# Editing a Minibinder Against a Bacillus Exonuclease Domain

The target was an exonuclease domain-containing protein from the Bacillus cereus group.

Target sequence: MDRDQFVLLDTETIGLTLTDQIIEISVIDLNGNILLNSLVKPTINIPAEAASIHGITNAMVHDAPSWKAIYKELREVTVGKTLLIYNDEYDIGMIENTCIANKIEFKNLRILNPNVL

Starting binder sequence: SDEALERIAAFLSRRFPRSLRRALYAALARIRRAARLPEEARRRARREVLAEVERKRALFGPETRRRMRRRMMKLLYFIIKLLRVERERRRRRQ

Co-folded model of the target and the binder:
């Protein structure tokens, strides 16, 4: 099995609701190389209570890239690769919600449930 | 491979409380040791690991528990799957 075909996705969001946006996103390959790791400037303020839980503050994201820039990079680093997603709609749903919040067309990513490997 | 696994585990757990991170690494070590054992022993190790990680997670508030569970499950399932694939490749070569 060629490990270079696969990547693992992780996100952090303001809160955990369907209207929350991604404020940090990472892509790592199966060799442990980080292909993308960035904070994301949301379109709304991060409440202090949320920041107390995940540690990401408005000051930290003040100069962070917009989702438009980050989504372009996400598409670029995942070209020709398959995201390993284990029955977890959360990360994909948050990408879609963040696209909606930023008026970006969400395009399907190639995913694979690792249980079929 | 072990080096890659450790880099991935360190990255995904970088924001975990120390006690939960220690429990995660202990869990990974147990799963790796069990990888060479019969299937029943491997399943038992996975169950015990998940139960222990769940007990440690219960010490935190509800939202923290949910955020950490997501990352823990990704890492644990990824590692279990990777070890399964490596076992199957070794079996085929024999």
């Amino acid at each position: 099995m060629d490990r270079d075909q696969f990547v693992l996705l992780d996100t952090e969001t303001i809160g955990l609701t369907l209207t929350d946006q991604i404020i940090e996103i990472s892509v790592i390959d199966l060799n442990g190389n980080i292909l993308l790791n960035s904070l994301v400037k949301p379109t709304i303020n991060i409440p202090a209570e949320a920041a107390s839980i995940h540690g990401i503050t408005n000051a930290m994201v003040h100069d962070a890239p917009s989702w438009k820039a980050i989504y372009k990079e996400l598409r670029e680093v995942t070209v020709g690769k398959t995201l390993l997603i284990y029955n977890d709609e959360y990360d994909i749903g948050m990408i879609e919600n963040t696209c909606i919040a930023n008026k970006i067309e969400f395009k399907n990513l190639r995913i694979l449930n690792p249980n079929v490997l | 491979s072990d080096e890659a696994l450790e880099r991935i585990a360190a990255f995904l757990s970088r924001r975990f409380p120390r006690s939960l991170r220690r429990a995660l690494y202990a869990a990974l070590a147990r799963i790796r040791r069990a990888a060479r054992l019969p299937e029943e022993a491997r399943r038992r190790a996975r169950r015990e690991v998940l139960a222990e990680v769940e007990r440690k997670r219960a010490l935190f508030g509800p939202e923290t528990r949910r955020r950490m569970r997501r990352r823990m499950m990704k890492l644990l399932y990824f590692i279990i799957k990777l070890l399964r694939v490596e076992r199957e490749r070794r079996r085929r070569r024999q």

All structures and binding outcomes here were predicted from modeled, scored interfaces rather than measured.

## Mutant 1: R66K+V85N

In the binder's fourth helix, R66 rested against target L16, and V85 against target M1. Computed binding held about level, so the starting design remained the running best.

K66 kept the L16 contact, probably because lysine also offers a long hydrocarbon stem. N85 only grazed M1, suggesting that this contact mattered little.

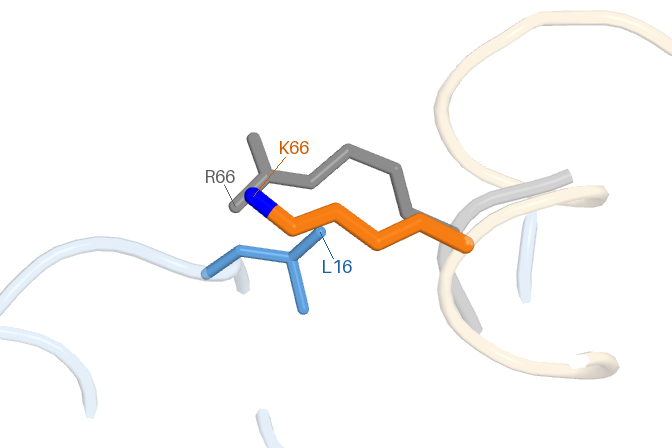
R66K beside target L16, with the old side chain in gray, the new one in orange and the target in blue. The close-ups each come from a single predicted structure, whose polar contacts are dashed; the description keeps to bonds found in a majority of the models.

## Mutant 2: R67E+R70E

In the same helix, R67 formed a salt bridge with target E12 and a hydrogen bond to the I14 backbone. Binder R70 bonded to the target's T11 backbone and touched Y90. Reversing both charges made the mutant far inferior by the score.

No reliable binding position emerged. The acidic patch around target E12 plausibly repelled the paired glutamates.

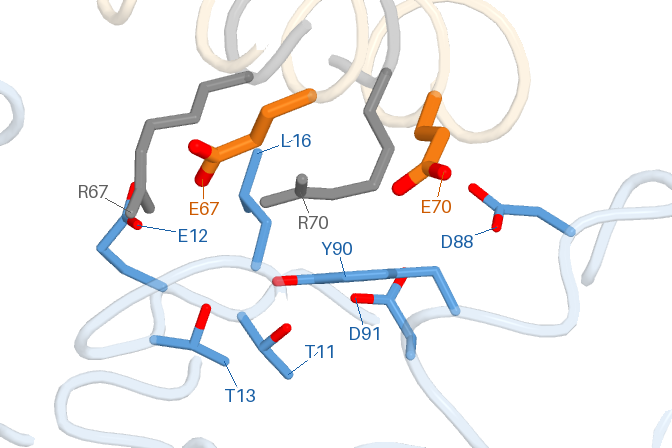
R67E+R70E laid onto the earlier design's pose, near target T11, E12, Y90 and D91.

## Mutant 3: R7Y+R67K+R70K+K74E

Alongside R67 and R70, this mutant changed first-helix R7, which bonded to the backbone of target N31, and fourth-helix K74, which bridged target D10 and D91. Computed binding went down sharply.

The binder could not be placed with confidence. Putting an acid between two target aspartates made K74E a natural suspect, although it was never tested alone.

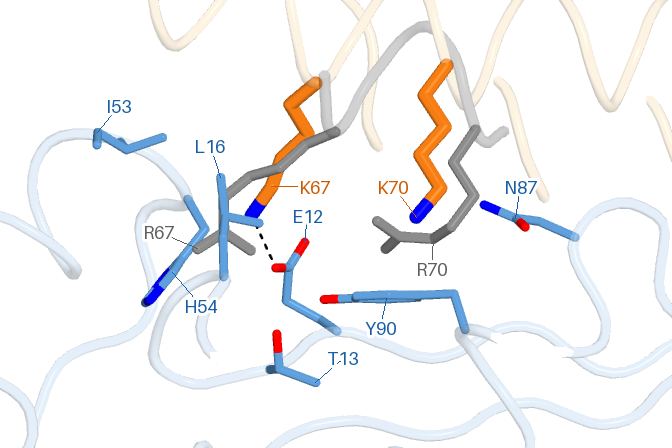
R67K+R70K with target residues including E12, L16 and Y90.

## Mutant 4: R70E+Y77F

Binder R70 contacted target T11 and Y90, while Y77, two turns along the helix, leaned on target Y86. The mutant was inferior to the running best by the score.

E70 hydrogen-bonded to target N87, and F77 touched target Y86 and N115. Either the charge reversal or the missing hydroxyl could have outweighed these new contacts.

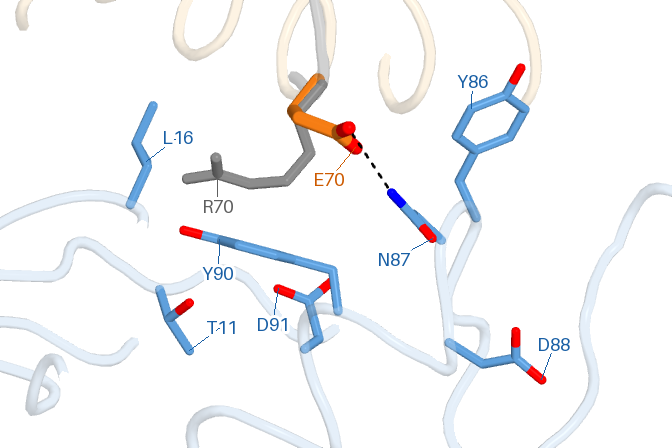
R70E among target T11, N87, Y90 and D91.

## Mutant 5: L12D+F78H

First-helix L12 lay against target D10, and fourth-helix F78 sat among target L8, L30 and L84. With both replaced, computed binding went far down.

The model gave no dependable arrangement for the complex. D12 would have faced another acid, and the more polar H78 would have met a leucine cluster, so both edits were plausible causes.

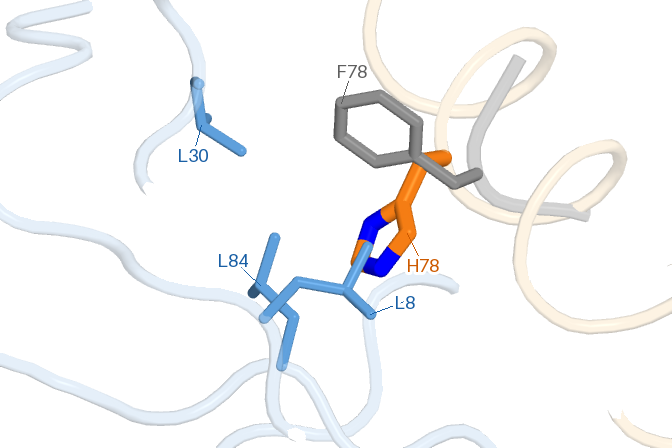
F78H laid onto the earlier design's pose, beside target L8, L30 and L84.

## Mutant 6: F11H+K81Y

F11, in the first helix, lay across target S26, I28, I34 and N37, while K81, in the fourth, touched target L117. This mutant was superior by the score and became the running best.

H11 kept those neighbors and added a hydrogen bond to S26, apparently suiting a partly polar patch. Y81 reached target M1 and P114 as well as L117, and binder R84 gained a bond to the P114 backbone. Either edit could have supplied the gain.

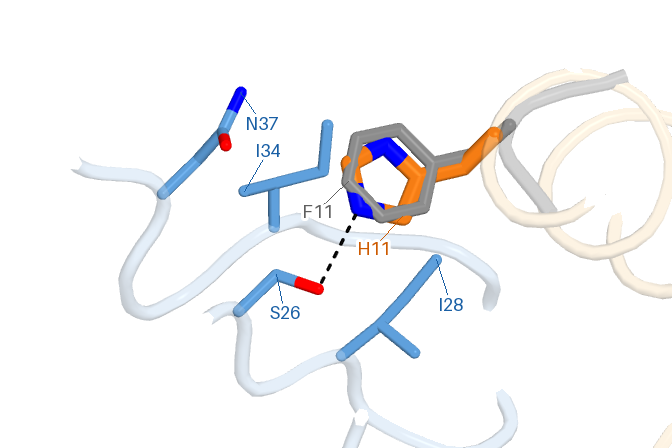
F11H against target S26, I28, I34 and N37.

## Mutant 7: H11I+K74Y

Binder H11 held the new bond to target S26, and K74 paired with target D10 and D91. Computed binding went down relative to mutant 6.

I11 retained only the hydrophobic contacts with target I28 and I34. Y74 bonded to the target backbone at L9 and L84 and touched several neighbors, but could form no salt bridges. The added packing seemingly failed to repay the lost polar interactions.

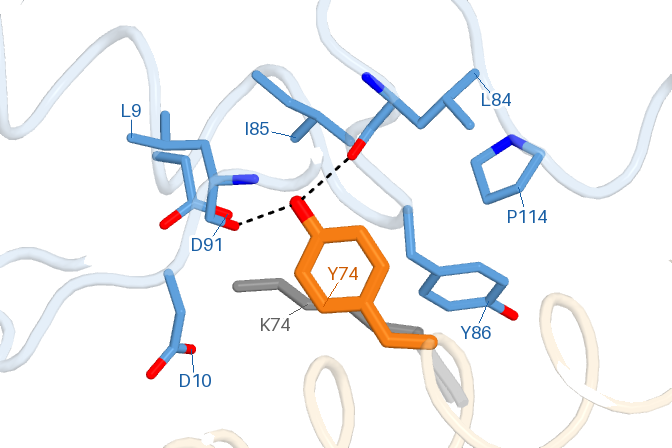
K74Y near target L9, D10, L84, Y86 and D91.

## Mutant 8: E63R+Y81Q+R89E+R92E

These edits spanned the fourth helix. E63 touched target L16 and I53, Y81 touched target M1, P114 and L117, and neither R89 nor R92 had a stable partner. Computed binding went up, making this the running best.

R63 formed a salt bridge with target E49. E89 engaged both the side chain and backbone of target R3, and E92 bonded to the M1 backbone. Q81 made only faint contacts, so the tyrosine was dispensable in this combination. Better charge matching at both ends of the helix was the likely benefit.

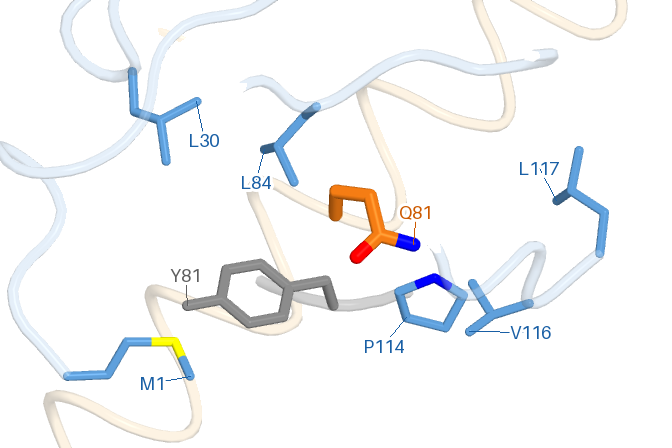
Y81Q near target M1, L84, P114, V116 and L117.

## Mutant 9: R57V+Y77W

R57, in the third helix, had no lasting target contact, whereas Y77 now lay against target I85, Y86 and L117. By the score, the pair proved superior to mutant 8, and both edits were carried forward.

The larger ring of W77 kept those neighbors and extended to target L84 and P114, while V57 stayed out of contact. Fuller coverage of this hydrophobic surface was the simplest explanation, though an indirect effect of V57 remained possible.

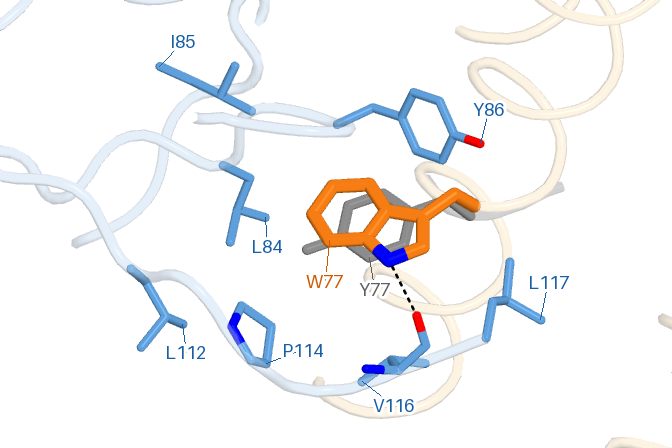
Y77W against target L84, I85, Y86, P114 and L117.

## Mutant 10: R67F+W77F+R84V+E88I

Binder R67 bridged target E12 and bonded to the T13 and I14 backbone, while W77 covered the patch around target Y86. Further along, R84 brushed target P114 and E88 touched target M1. Computed binding was essentially unchanged, and mutant 9 remained the running best.

F67 lost the polar bonds but still lay against target E12, L16, I53 and H54. F77 covered less surface, V84 reached target L117, and I88 kept M1. Packing may have been much of R67's contribution, or gains and losses may have canceled.

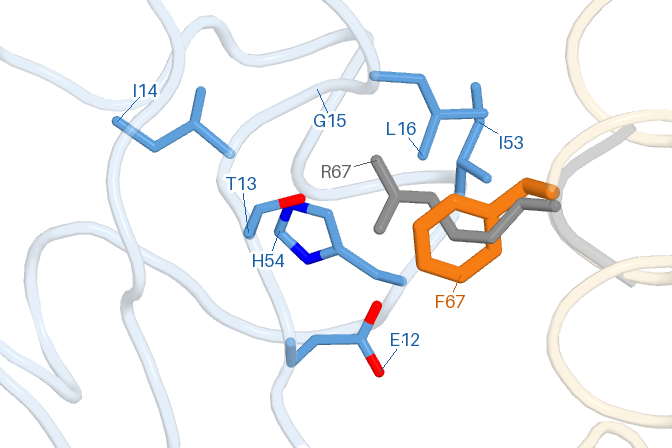
R67F among target E12, L16, I53 and H54.

## Mutant 11: M68I+R70E

In the fourth helix, M68 skimmed target I53, and R70 now touched target Y90 and bridged D91. The score rated this mutant about equal to the running best, which was retained.

I68 had no regular partner, and E70 settled against target Y86. Binder R71 switched its salt bridge from target E12 to D10. These contacts did not explain why R70E was tolerated here when earlier mutants carrying it had fared poorly.

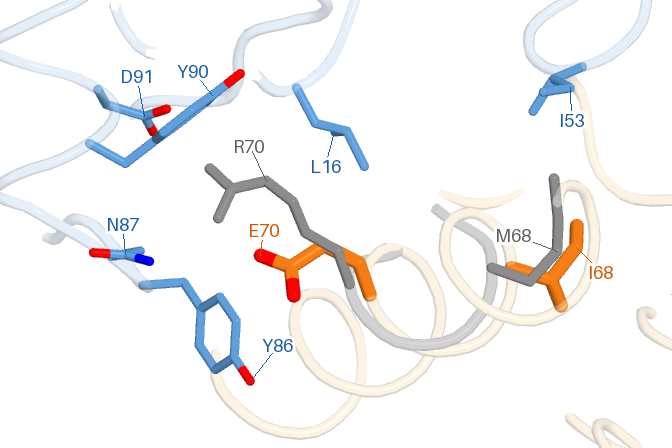
M68I+R70E near target I53, Y86, Y90 and D91.

## Mutant 12: L12R+E86M

Binder L12 nestled against target D10 and I28, while E86, late in the fourth helix, bridged target R3. Computed binding went down steeply.

R12 gained a salt bridge to D10 but lost I28, and M86 scarcely reached R3. A new charge pair was therefore no guarantee of improvement. Losing the leucine's fit, the E86 bridge or both probably cost more.

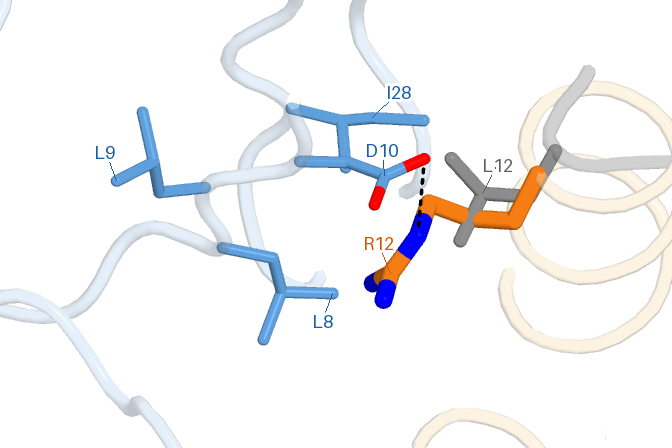
L12R beside target L8, L9, D10 and I28.

## Mutant 13: L12F+R67K+R70M+E86N

L12 contacted target D10 and I28, and binder R67, R70 and E86 bridged target E12, D91 and R3, respectively. The combination came out inferior by the score.

F12 added target L8, and K67 kept the E12 bridge but lost its backbone bonds and most of its packing. M70 disengaged, and N86 held R3 through a hydrogen bond alone. Weakened polar contacts may have added up, obscuring the effect of F12.

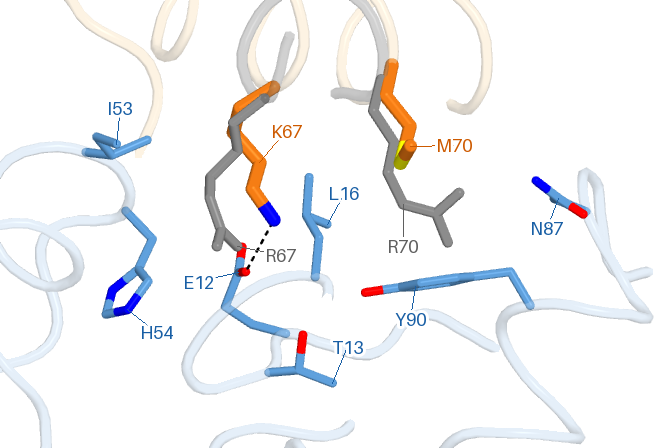
R67K+R70M near target E12, T13, I53 and Y90.

## Mutant 14: A4W+L12H

Both edits fell in the first helix, where A4 touched target N31 and L12 touched target D10 and I28. The result was far inferior to the running best by the score.

W4 found no partner beyond N31 despite its bulk, and H12 made only glancing contact with the leucine's neighbors. Poor packing at position 12 was a likely cause, though the tryptophan may have contributed.

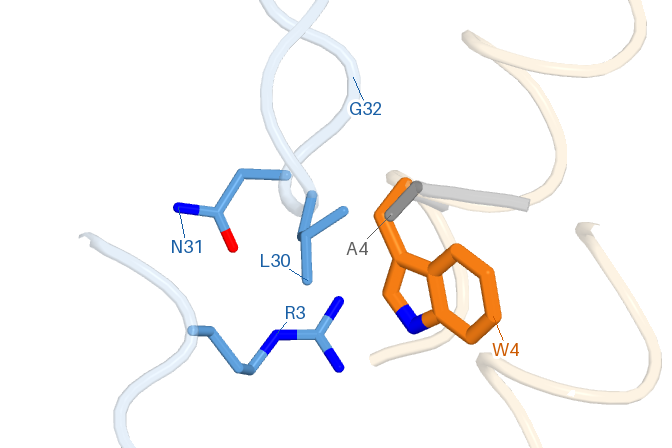
A4W beside target R3, L30, N31 and G32.

## Mutant 15: A4H+H11M+R70I+R84S

Binder A4 touched target N31, H11 bonded to target S26, R70 bridged target D91, and R84 grazed target P114. Computed binding went down by a wide margin.

M11 preserved the packing but lost the S26 bond, H4 made little contact, and I70 and S84 made none that lasted. As in mutant 7, a hydrophobic replacement for H11 accompanied a decline, hinting that its hydrogen bond mattered.

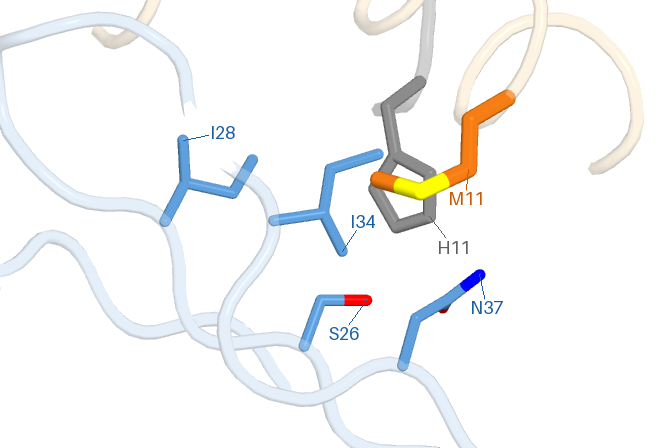
H11M against target S26, I28, I34 and N37.

## Mutant 16: L82T+E88D

Toward the end of the fourth helix, L82 met target L30 and E88 met target M1. Computed binding hardly moved, and the edits were not kept.

Both shorter side chains held their partners only loosely, while binder R14 gained a hydrogen bond to target N37. The two original contacts seemed to carry little weight.

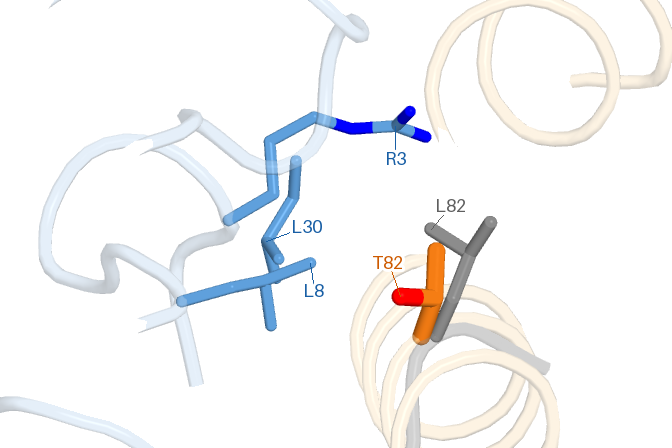
L82T near target R3, L8 and L30.

## Mutant 17: R15Y+R71H+E86Q+E89F

Each original residue formed a salt bridge: R15, in a binder loop, with target E24, R71 with target E12, and both E86 and E89 with target R3. By the score, this mutant was greatly inferior.

Y15 hydrogen-bonded to E24 and F89 lay against target M1 and R3, but H71 and Q86 nearly lost their partners. Removing complementary charges at several sites at once probably drove the decline.

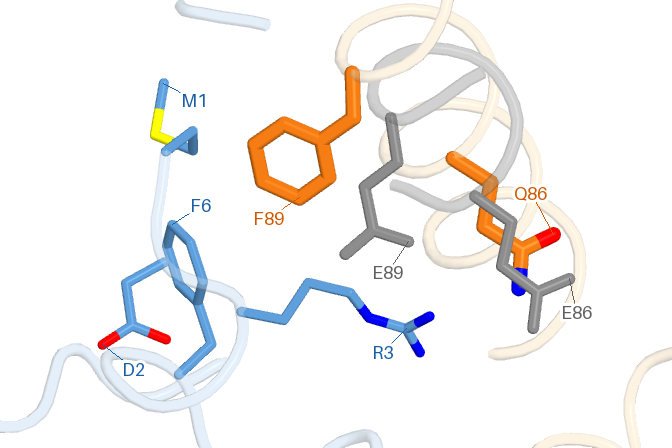
E86Q+E89F near target M1, D2, R3 and F6.

## The final design: F11H+R57V+E63R+Y77W+K81Q+R89E+R92E

Mutant 9, built on mutants 6 and 8, was the overall best. It was far superior to the start by the score, and its interface was predicted with confidence.

Final binder sequence: SDEALERIAAHLSRRFPRSLRRALYAALARIRRAARLPEEARRRARREVLAEVERKVALFGPRTRRRMRRRMMKLLWFIIQLLRVEREERRERQ

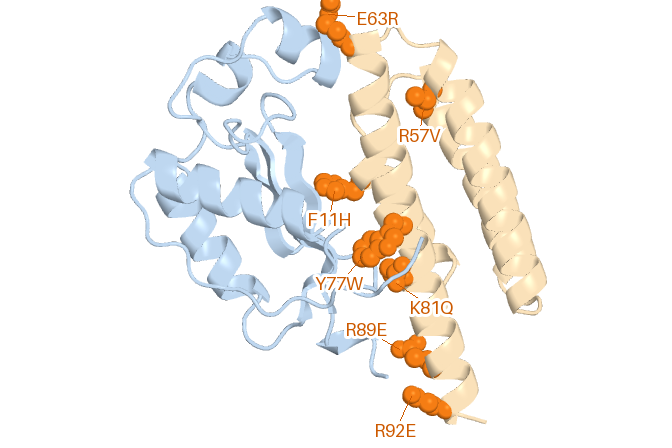
The final complex, with the target in pale blue, the binder in pale orange and side chains that differ from the start as orange spheres.

## What this target wanted from a binder

The predictions favored charges matched to each region of the target. Basic binder residues faced its acids: R14 and R15 at E24, R63 at E49, R67 and R71 at E12, and K74 at D10. Acidic binder residues at 86 and 89 suited target R3.

They also favored a hydrogen-bonding histidine at binder position 11, leucine at 12, tryptophan at 77 and a hydrophobic ring at 78. Positions 66, 82, 85 and 88 were more forgiving, and 67, 70 and 77 tolerated change in some combinations.

Because edits always came in groups, these preferences remained inferences. The predictions argued against polar or charged residues at 12, giving up the positive charge at 74, placing acids at both 67 and 70, and removing several salt bridges together.